Engineer: The target is copper resistance protein C from Enterobacterales: MNSNMSKRFIATALLMAGLAINQQAQAHAHLESASPANQSMVETSPKQLILSFSEGVEPAFSGVELKDGGSKTIATGEATVDPADKKKMIIPLSTPLAQGKYEVDWHAVAEDGHKTKGSYEFNVK

The starting nanobody, numbered sequentially along its chain, is: EVQLVESGGGLVQPGGSLRLSCAASGRTDSIVDMAWYRQAPGKGRELVAGITYGGSTKYADSVKGRFTISRDNAKNTLYLQMNSLRPEDTAVYYCVALAAPPGGSESEEGGFVIYWGQGTLVTVSS

The two are predicted to dock like this:
């Protein structure tokens, strides 16, 4: 069957499986969700930021930098990890946020040492 | 490879002081951030204090105002000055270092390596 040769030639299932395996994150902590959520609008200043990761993170080496719309760094409390769920990083906010746009620049070190980073934003009415 | 060796633990009365040291050796130019963790009997490990290469620090609430972390990058040594010690500070204290991988750079799939010392016991008892 020429379809056999085409299927052997297009038996890219081996390639597709290989690509899928090679492209999957290997114990990397990536951000799955946040509170406030990315691109959300909240009615009042949050009391804390919660970043939920795909893997447990080391609080000693993980954290955020919070910036307002003018790229001014806003002081936050120190990052902690939820004792019941090491995938949750908690950032206390001791001072209410003014109305405006905020950018959260985060970095995380998974328990096995893999470092990741990213950013997201939210708005306070 | 990075090796971390803690020293300075011992028995001390409540209200006393101890200074812990951690000597790093091996690929010390790869070390970025360092920290002290502790593990009390029957408890999990917890962060005590952390310090970046540039000297920025963080502390657990239970030790703020009593403990001071510092590092000497030229000597590859981490310190923890512990003052006003309490019985609840009794634990094995671990030196921890975050280091860049050998010959590699940071990447989304590659990562830093976390090295742990063997620990030094601090006992606070009258």

Analyst: All structures and all effects on binding here are computed, not measured.

Engineer: What happens with D33Y in the binder's CDR1 and F112L in its CDR3?

Analyst: D33 rests against target F61, while F112 lies against target K115 and forms a backbone hydrogen bond with target G113. Predicted affinity falls, so the starting design remains the baseline. The variant has no reliable placement on the target, and the effects of the two substitutions cannot be separated here.

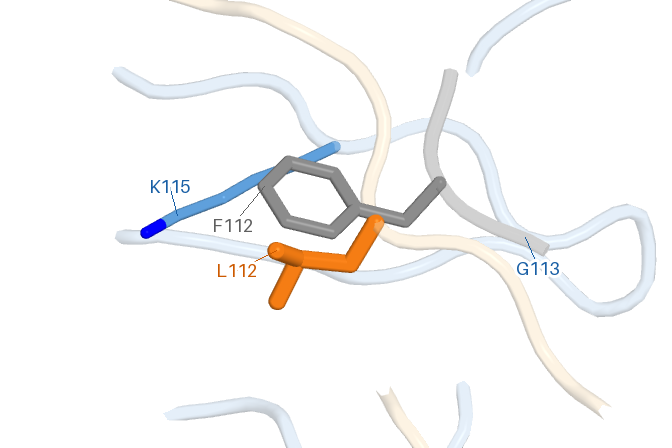
F112L is shown near target G113 and K115, with the old side chain gray, the new one orange and target residues blue. Each close-up shows one of several predicted models, with close polar atoms joined by dashes; the text goes by what most predictions agree on, which may be fewer bonds.

Engineer: What about K58N in CDR2?

Analyst: K58 hydrogen-bonds to the backbone of target P59 and S62 and lies against target E78. The variant scores below the baseline, and its binding geometry is uncertain. Asparagine can donate hydrogen bonds, but it is uncharged and probably too short to replace lysine.

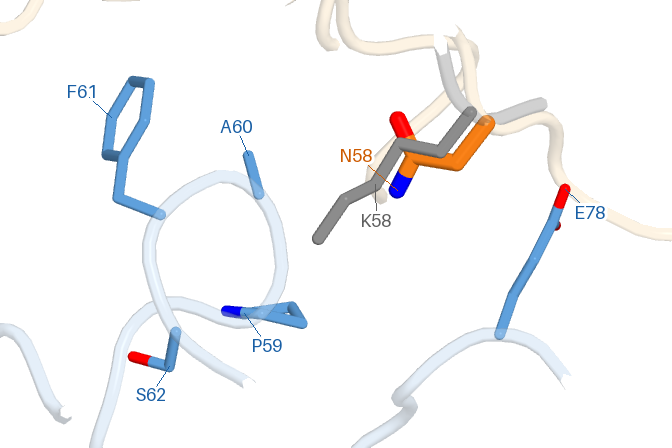
K58N is shown with target P59, S62 and E78.

Engineer: And D33Y on its own?

Analyst: This isolates the loss of the aspartate beside target F61, and predicted affinity is lower. No dependable contacts emerge, but a bulky tyrosine may crowd the target's aromatic ring.

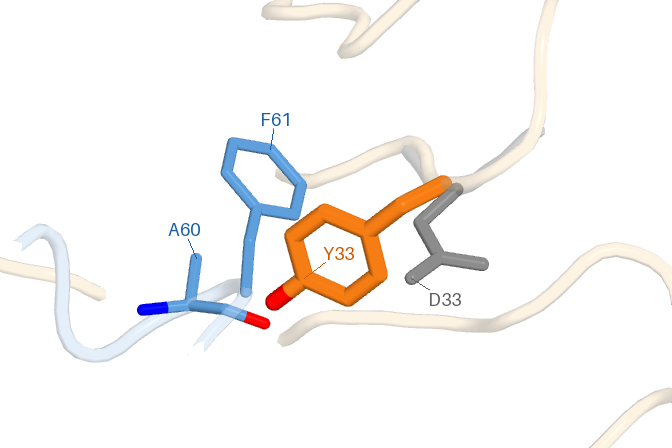
D33Y is overlaid on the baseline pose beside target A60 and F61.

Engineer: How does K58F fare?

Analyst: Replacing the lysine that bonds to the target's P59 and S62 backbone is computed to be unfavorable. The variant cannot be placed with confidence. Phenylalanine's side chain donates no hydrogen bonds, which likely makes it a poor partner for that loop.

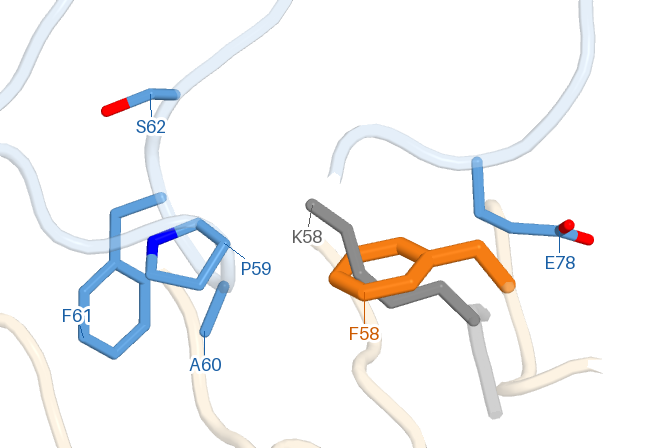
K58F appears beside target residues P59 to S62 and E78.

Engineer: What does A35R do in CDR1?

Analyst: The small A35 sits against target F61. The substitution is predicted to destabilize the complex. The new arrangement is unresolved, though a long, charged arginine probably cannot fit where a methyl group meets the ring.

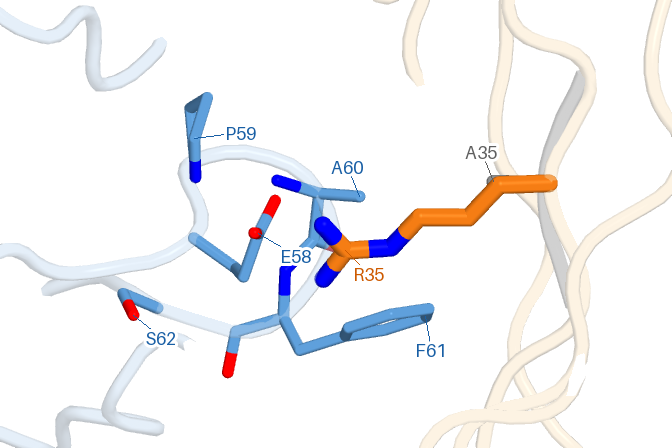
A35R is laid onto the baseline pose near target residues E58 to S62.

Engineer: Suppose D33S is paired with E109A in CDR3.

Analyst: D33 touches target F61, whereas E109 has no consistent partner. The pair scores below the baseline and gives no trustworthy structure. Serine may lack aspartate's shape or charge, but E109A could also be responsible.

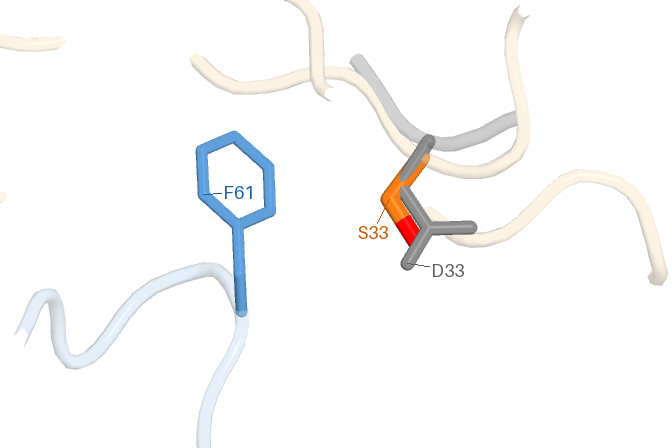
D33S is shown next to target F61.

Engineer: What about L98K in CDR3?

Analyst: L98 makes hydrophobic contact with target F61 and V109. Predicted affinity falls. Where the lysine ends up is unclear, but burying its charge against these nonpolar side chains would probably be costly.

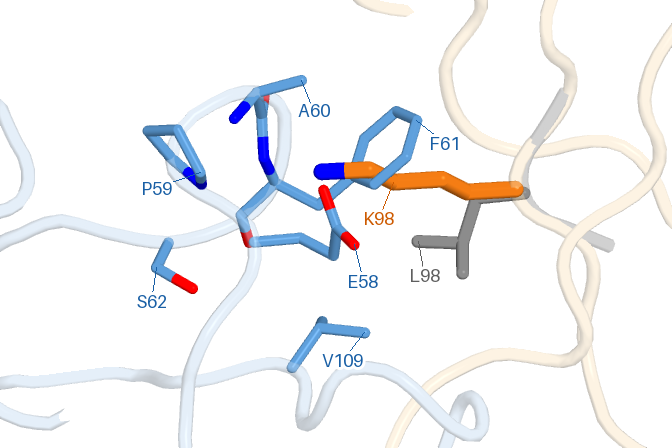
L98K is superimposed on the baseline pose near target F61 and V109.

Engineer: How do E108D and F112M, both in CDR3, compare?

Analyst: E108 only grazes target H28 and T116, and F112 meets target G113 and K115. Predicted affinity rises, and this variant becomes the baseline. M112 keeps the backbone bond to G113 and the contact with K115, while D108 now brushes target K115 and K117. An acid near those lysines may help, but the contact is faint and neither substitution can take the credit alone.

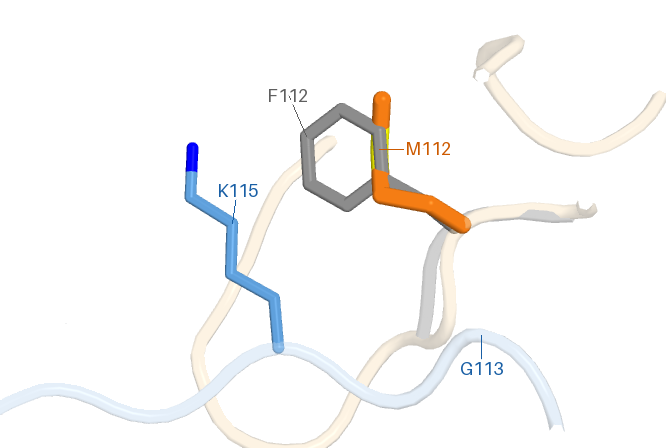
F112M is drawn with target G113 and K115.

Engineer: From that baseline, what do K58F and L98H do?

Analyst: K58 here bonds to the backbone of target P59, A60 and S62, and L98 lies against target F61 and V109. Predicted affinity is far lower, with no well-defined binding mode. Losing lysine's hydrogen bonds and putting a polar ring against a hydrophobic patch could both contribute.

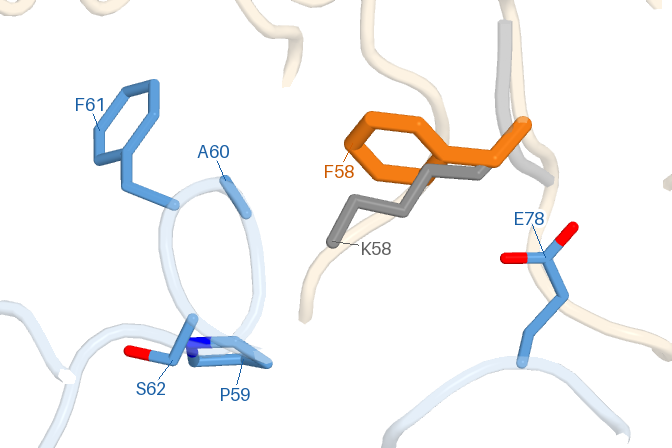
K58F is overlaid on the baseline pose beside target P59, A60, S62 and E78.

Engineer: What about V96L, L98F and I114S, all in CDR3?

Analyst: V96 and L98 both touch target F61, L98 also reaches target V109, and I114 rests on target G113. The variant scores far below the baseline, and its contacts cannot be assigned. The larger residues may overfill the space around F61, while serine gives up isoleucine's nonpolar surface.

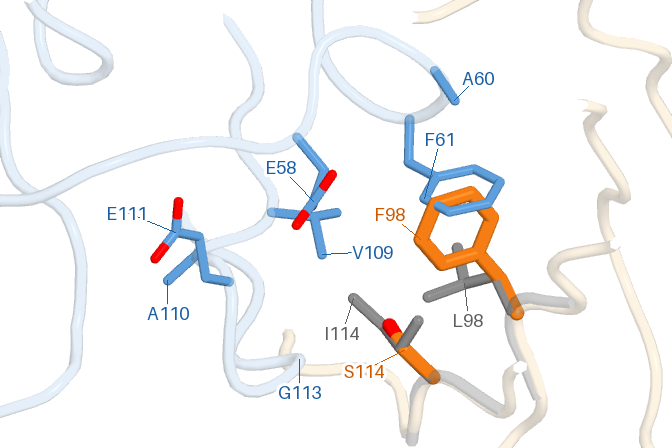
L98F and I114S are laid onto the baseline pose near target F61, V109 and G113.

Engineer: And L98V with I114W?

Analyst: These replace the leucine against target F61 and V109 and the isoleucine against target G113. The combination is computed to be strongly unfavorable. There is no reliable structure to inspect, but valine may fall short of the hydrophobic patch, or tryptophan may be too large to sit against the target's backbone.

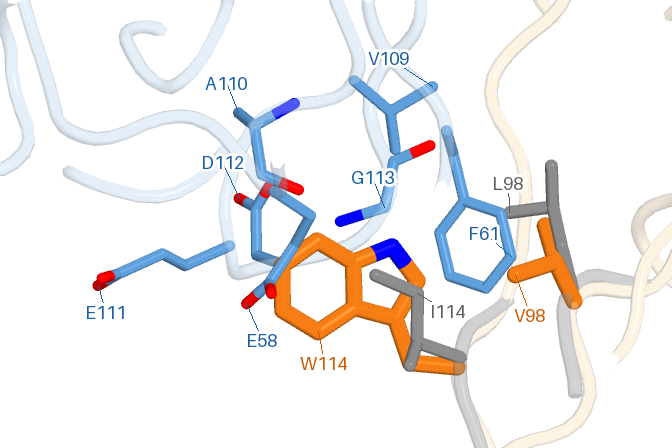
I114W and L98V are superimposed on the baseline pose with target F61, V109 and G113.

Engineer: What comes of V96L, E109D and M112Q?

Analyst: V96 contacts target F61, E109 skims target H28 and H114, and M112 meets target G113 and K115. Predicted affinity falls sharply, and the binder's position becomes uncertain. Glutamine could in principle keep the backbone bond. Crowding of F61 is one possibility, since both variants containing V96L fare poorly, though neither isolates it.

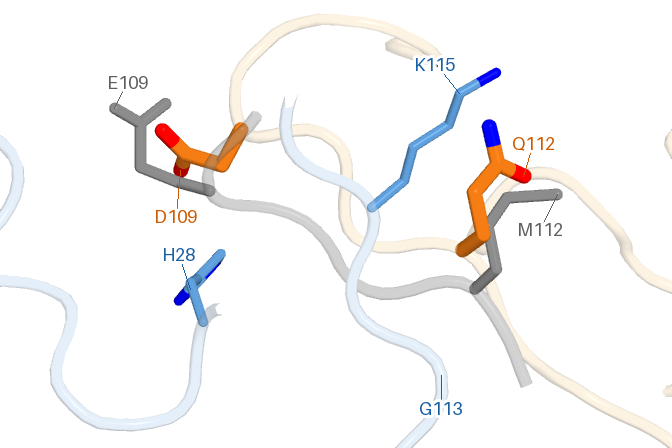
M112Q and E109D are shown with target H28, G113 and K115.

Engineer: How about K58M and L98I, together with E106W in CDR3?

Analyst: K58 bonds to the target loop from P59 to S62, L98 touches target F61 and V109, and E106 has no lasting contact. The set is predicted to destabilize the complex greatly, and no clear arrangement emerges. Methionine approaches lysine's length but lacks its amino group, and isoleucine branches closer to the backbone than leucine. Either difference could matter, as could the added tryptophan.

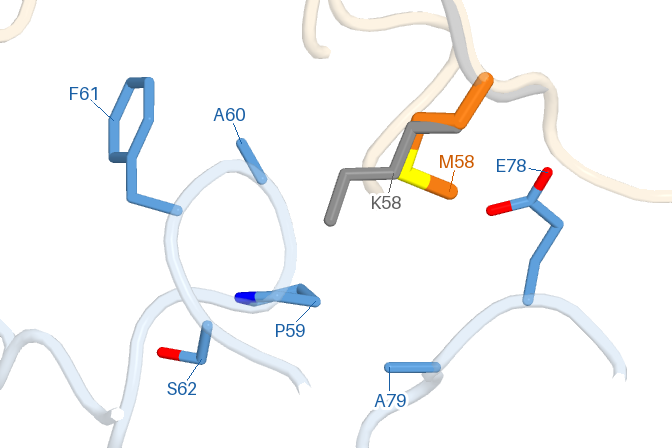
K58M is placed on the baseline pose near target P59, A60, S62 and E78.

Engineer: What does G111P do in CDR3?

Analyst: G111 makes only glancing contact with target G113 and H114. Predicted affinity is much higher, so G111P joins the baseline. Proline touches the same residues just as lightly, but binder E109 now settles against target T116 and K117. Glycine is very flexible and proline restricts the backbone, so the likely benefit is a loop held in a shape that suits the target strand.

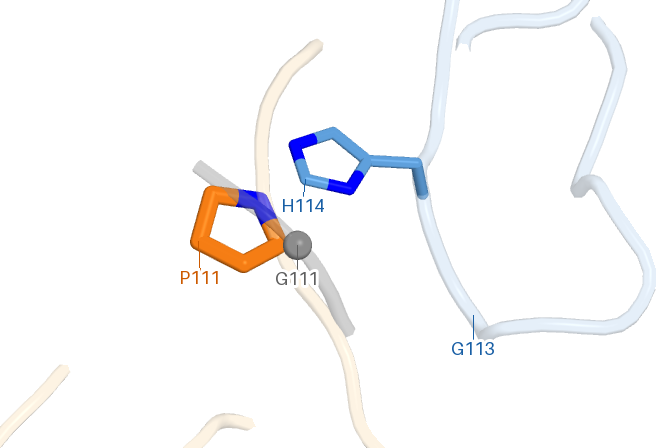
G111P is shown beside target G113 and H114.

Engineer: With that proline in place, what about M112F?

Analyst: M112 has the backbone bond to target G113 and leans on target K115. Restoring phenylalanine scores far below the baseline, so methionine stays. F112 keeps both interactions, and binder I114 even gains contact with target E58. The contacts do not explain the loss.

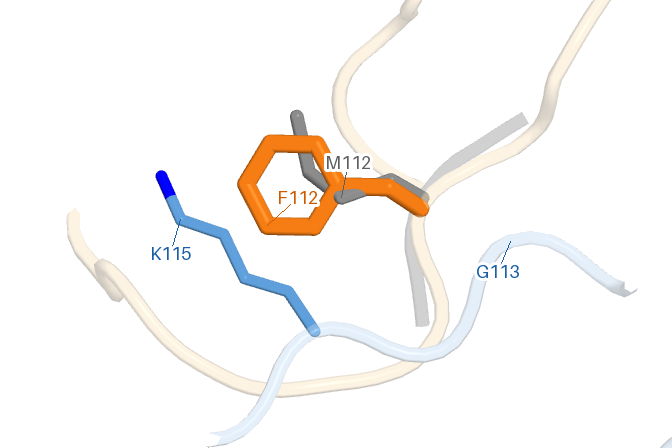
M112F appears with target G113 and K115.

Engineer: And S107T with E109R in CDR3?

Analyst: S107 brushes target K115, and E109 lies against target T116 and K117. Predicted affinity falls steeply. Neither new residue keeps a consistent contact. Although binder P111 moves against target H114, binder D108 loses its packing and salt bridge with K117, and binder G110 loses its backbone bond to K115. Arginine may be repelled by those lysines and displace the loop, though threonine's share is unknown.

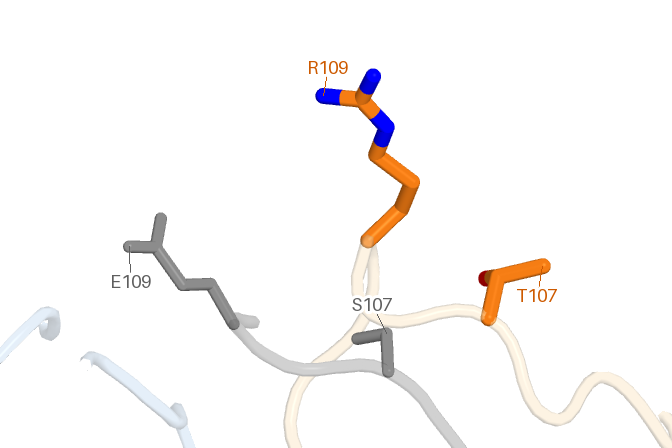
E109R and S107T are shown with the baseline binder laid onto the new pose, with no target residue close enough to draw.

Engineer: What about Y53R in CDR2, with G104L and M112F in CDR3?

Analyst: Y53 and G104 have no regular partners on the target, while M112 meets target G113 and K115. Predicted affinity rises, and all three substitutions enter the baseline. R53 and L104 also lack regular partners, and F112 keeps methionine's contacts. Nearby, the backbones of binder E106 and S107 gain hydrogen bonds to target K115 and K117, respectively. Binder E109 bonds to the K117 backbone, while binder D108 loses its packing and salt bridge with that lysine. Since M112F alone is strongly unfavorable, Y53R, G104L or both seem to compensate, perhaps by reshaping CDR3.

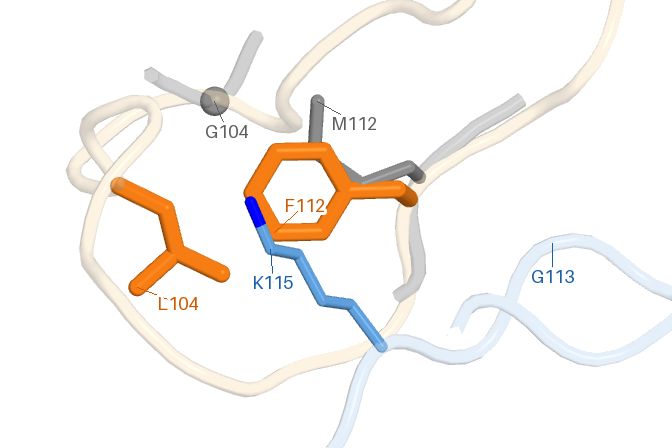
M112F and G104L are drawn with target G113 and K115.

Engineer: Which design is best overall?

Analyst: That one, with predicted affinity far above the start. It carries Y53R, G104L, E108D and G111P, and position 112 is back to phenylalanine. Its sequence is: EVQLVESGGGLVQPGGSLRLSCAASGRTDSIVDMAWYRQAPGKGRELVAGITRGGSTKYADSVKGRFTISRDNAKNTLYLQMNSLRPEDTAVYYCVALAAPPGLSESDEGPFVIYWGQGTLVTVSS

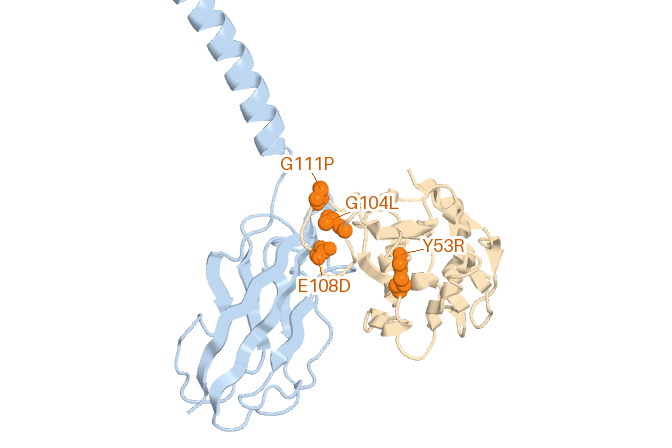
The whole final complex is shown with the target pale blue, the binder pale orange and side chains that differ from the start as orange spheres.

Engineer: So what does this target want from a binder?

Analyst: The predictions favor a close fit around target F61, made by binder D33, a small A35 and the aliphatic V96, L98 and I114. Next to it, framework Y37 hydrogen-bonds to target E58 and framework L47 covers target P59 and A60, though no variant probes either. Binder position 58 appears to need a long, positively charged hydrogen-bond donor for the target loop's backbone. In the final model, binder Y59 and K64 also engage target E78, through a backbone hydrogen bond and a salt bridge.

Along the target strand from G113 to K117, the predictions favor a CDR3 that bonds largely through its backbone, with proline at 111 and probably an acidic residue at 109. Position 112 takes methionine or phenylalanine against target K115, depending on the rest of the binder. The predictions argue against extra bulk or positive charge around target F61 and against replacing binder K58. Less certainly, they also disfavor a positive charge at binder position 109, near the target's lysines.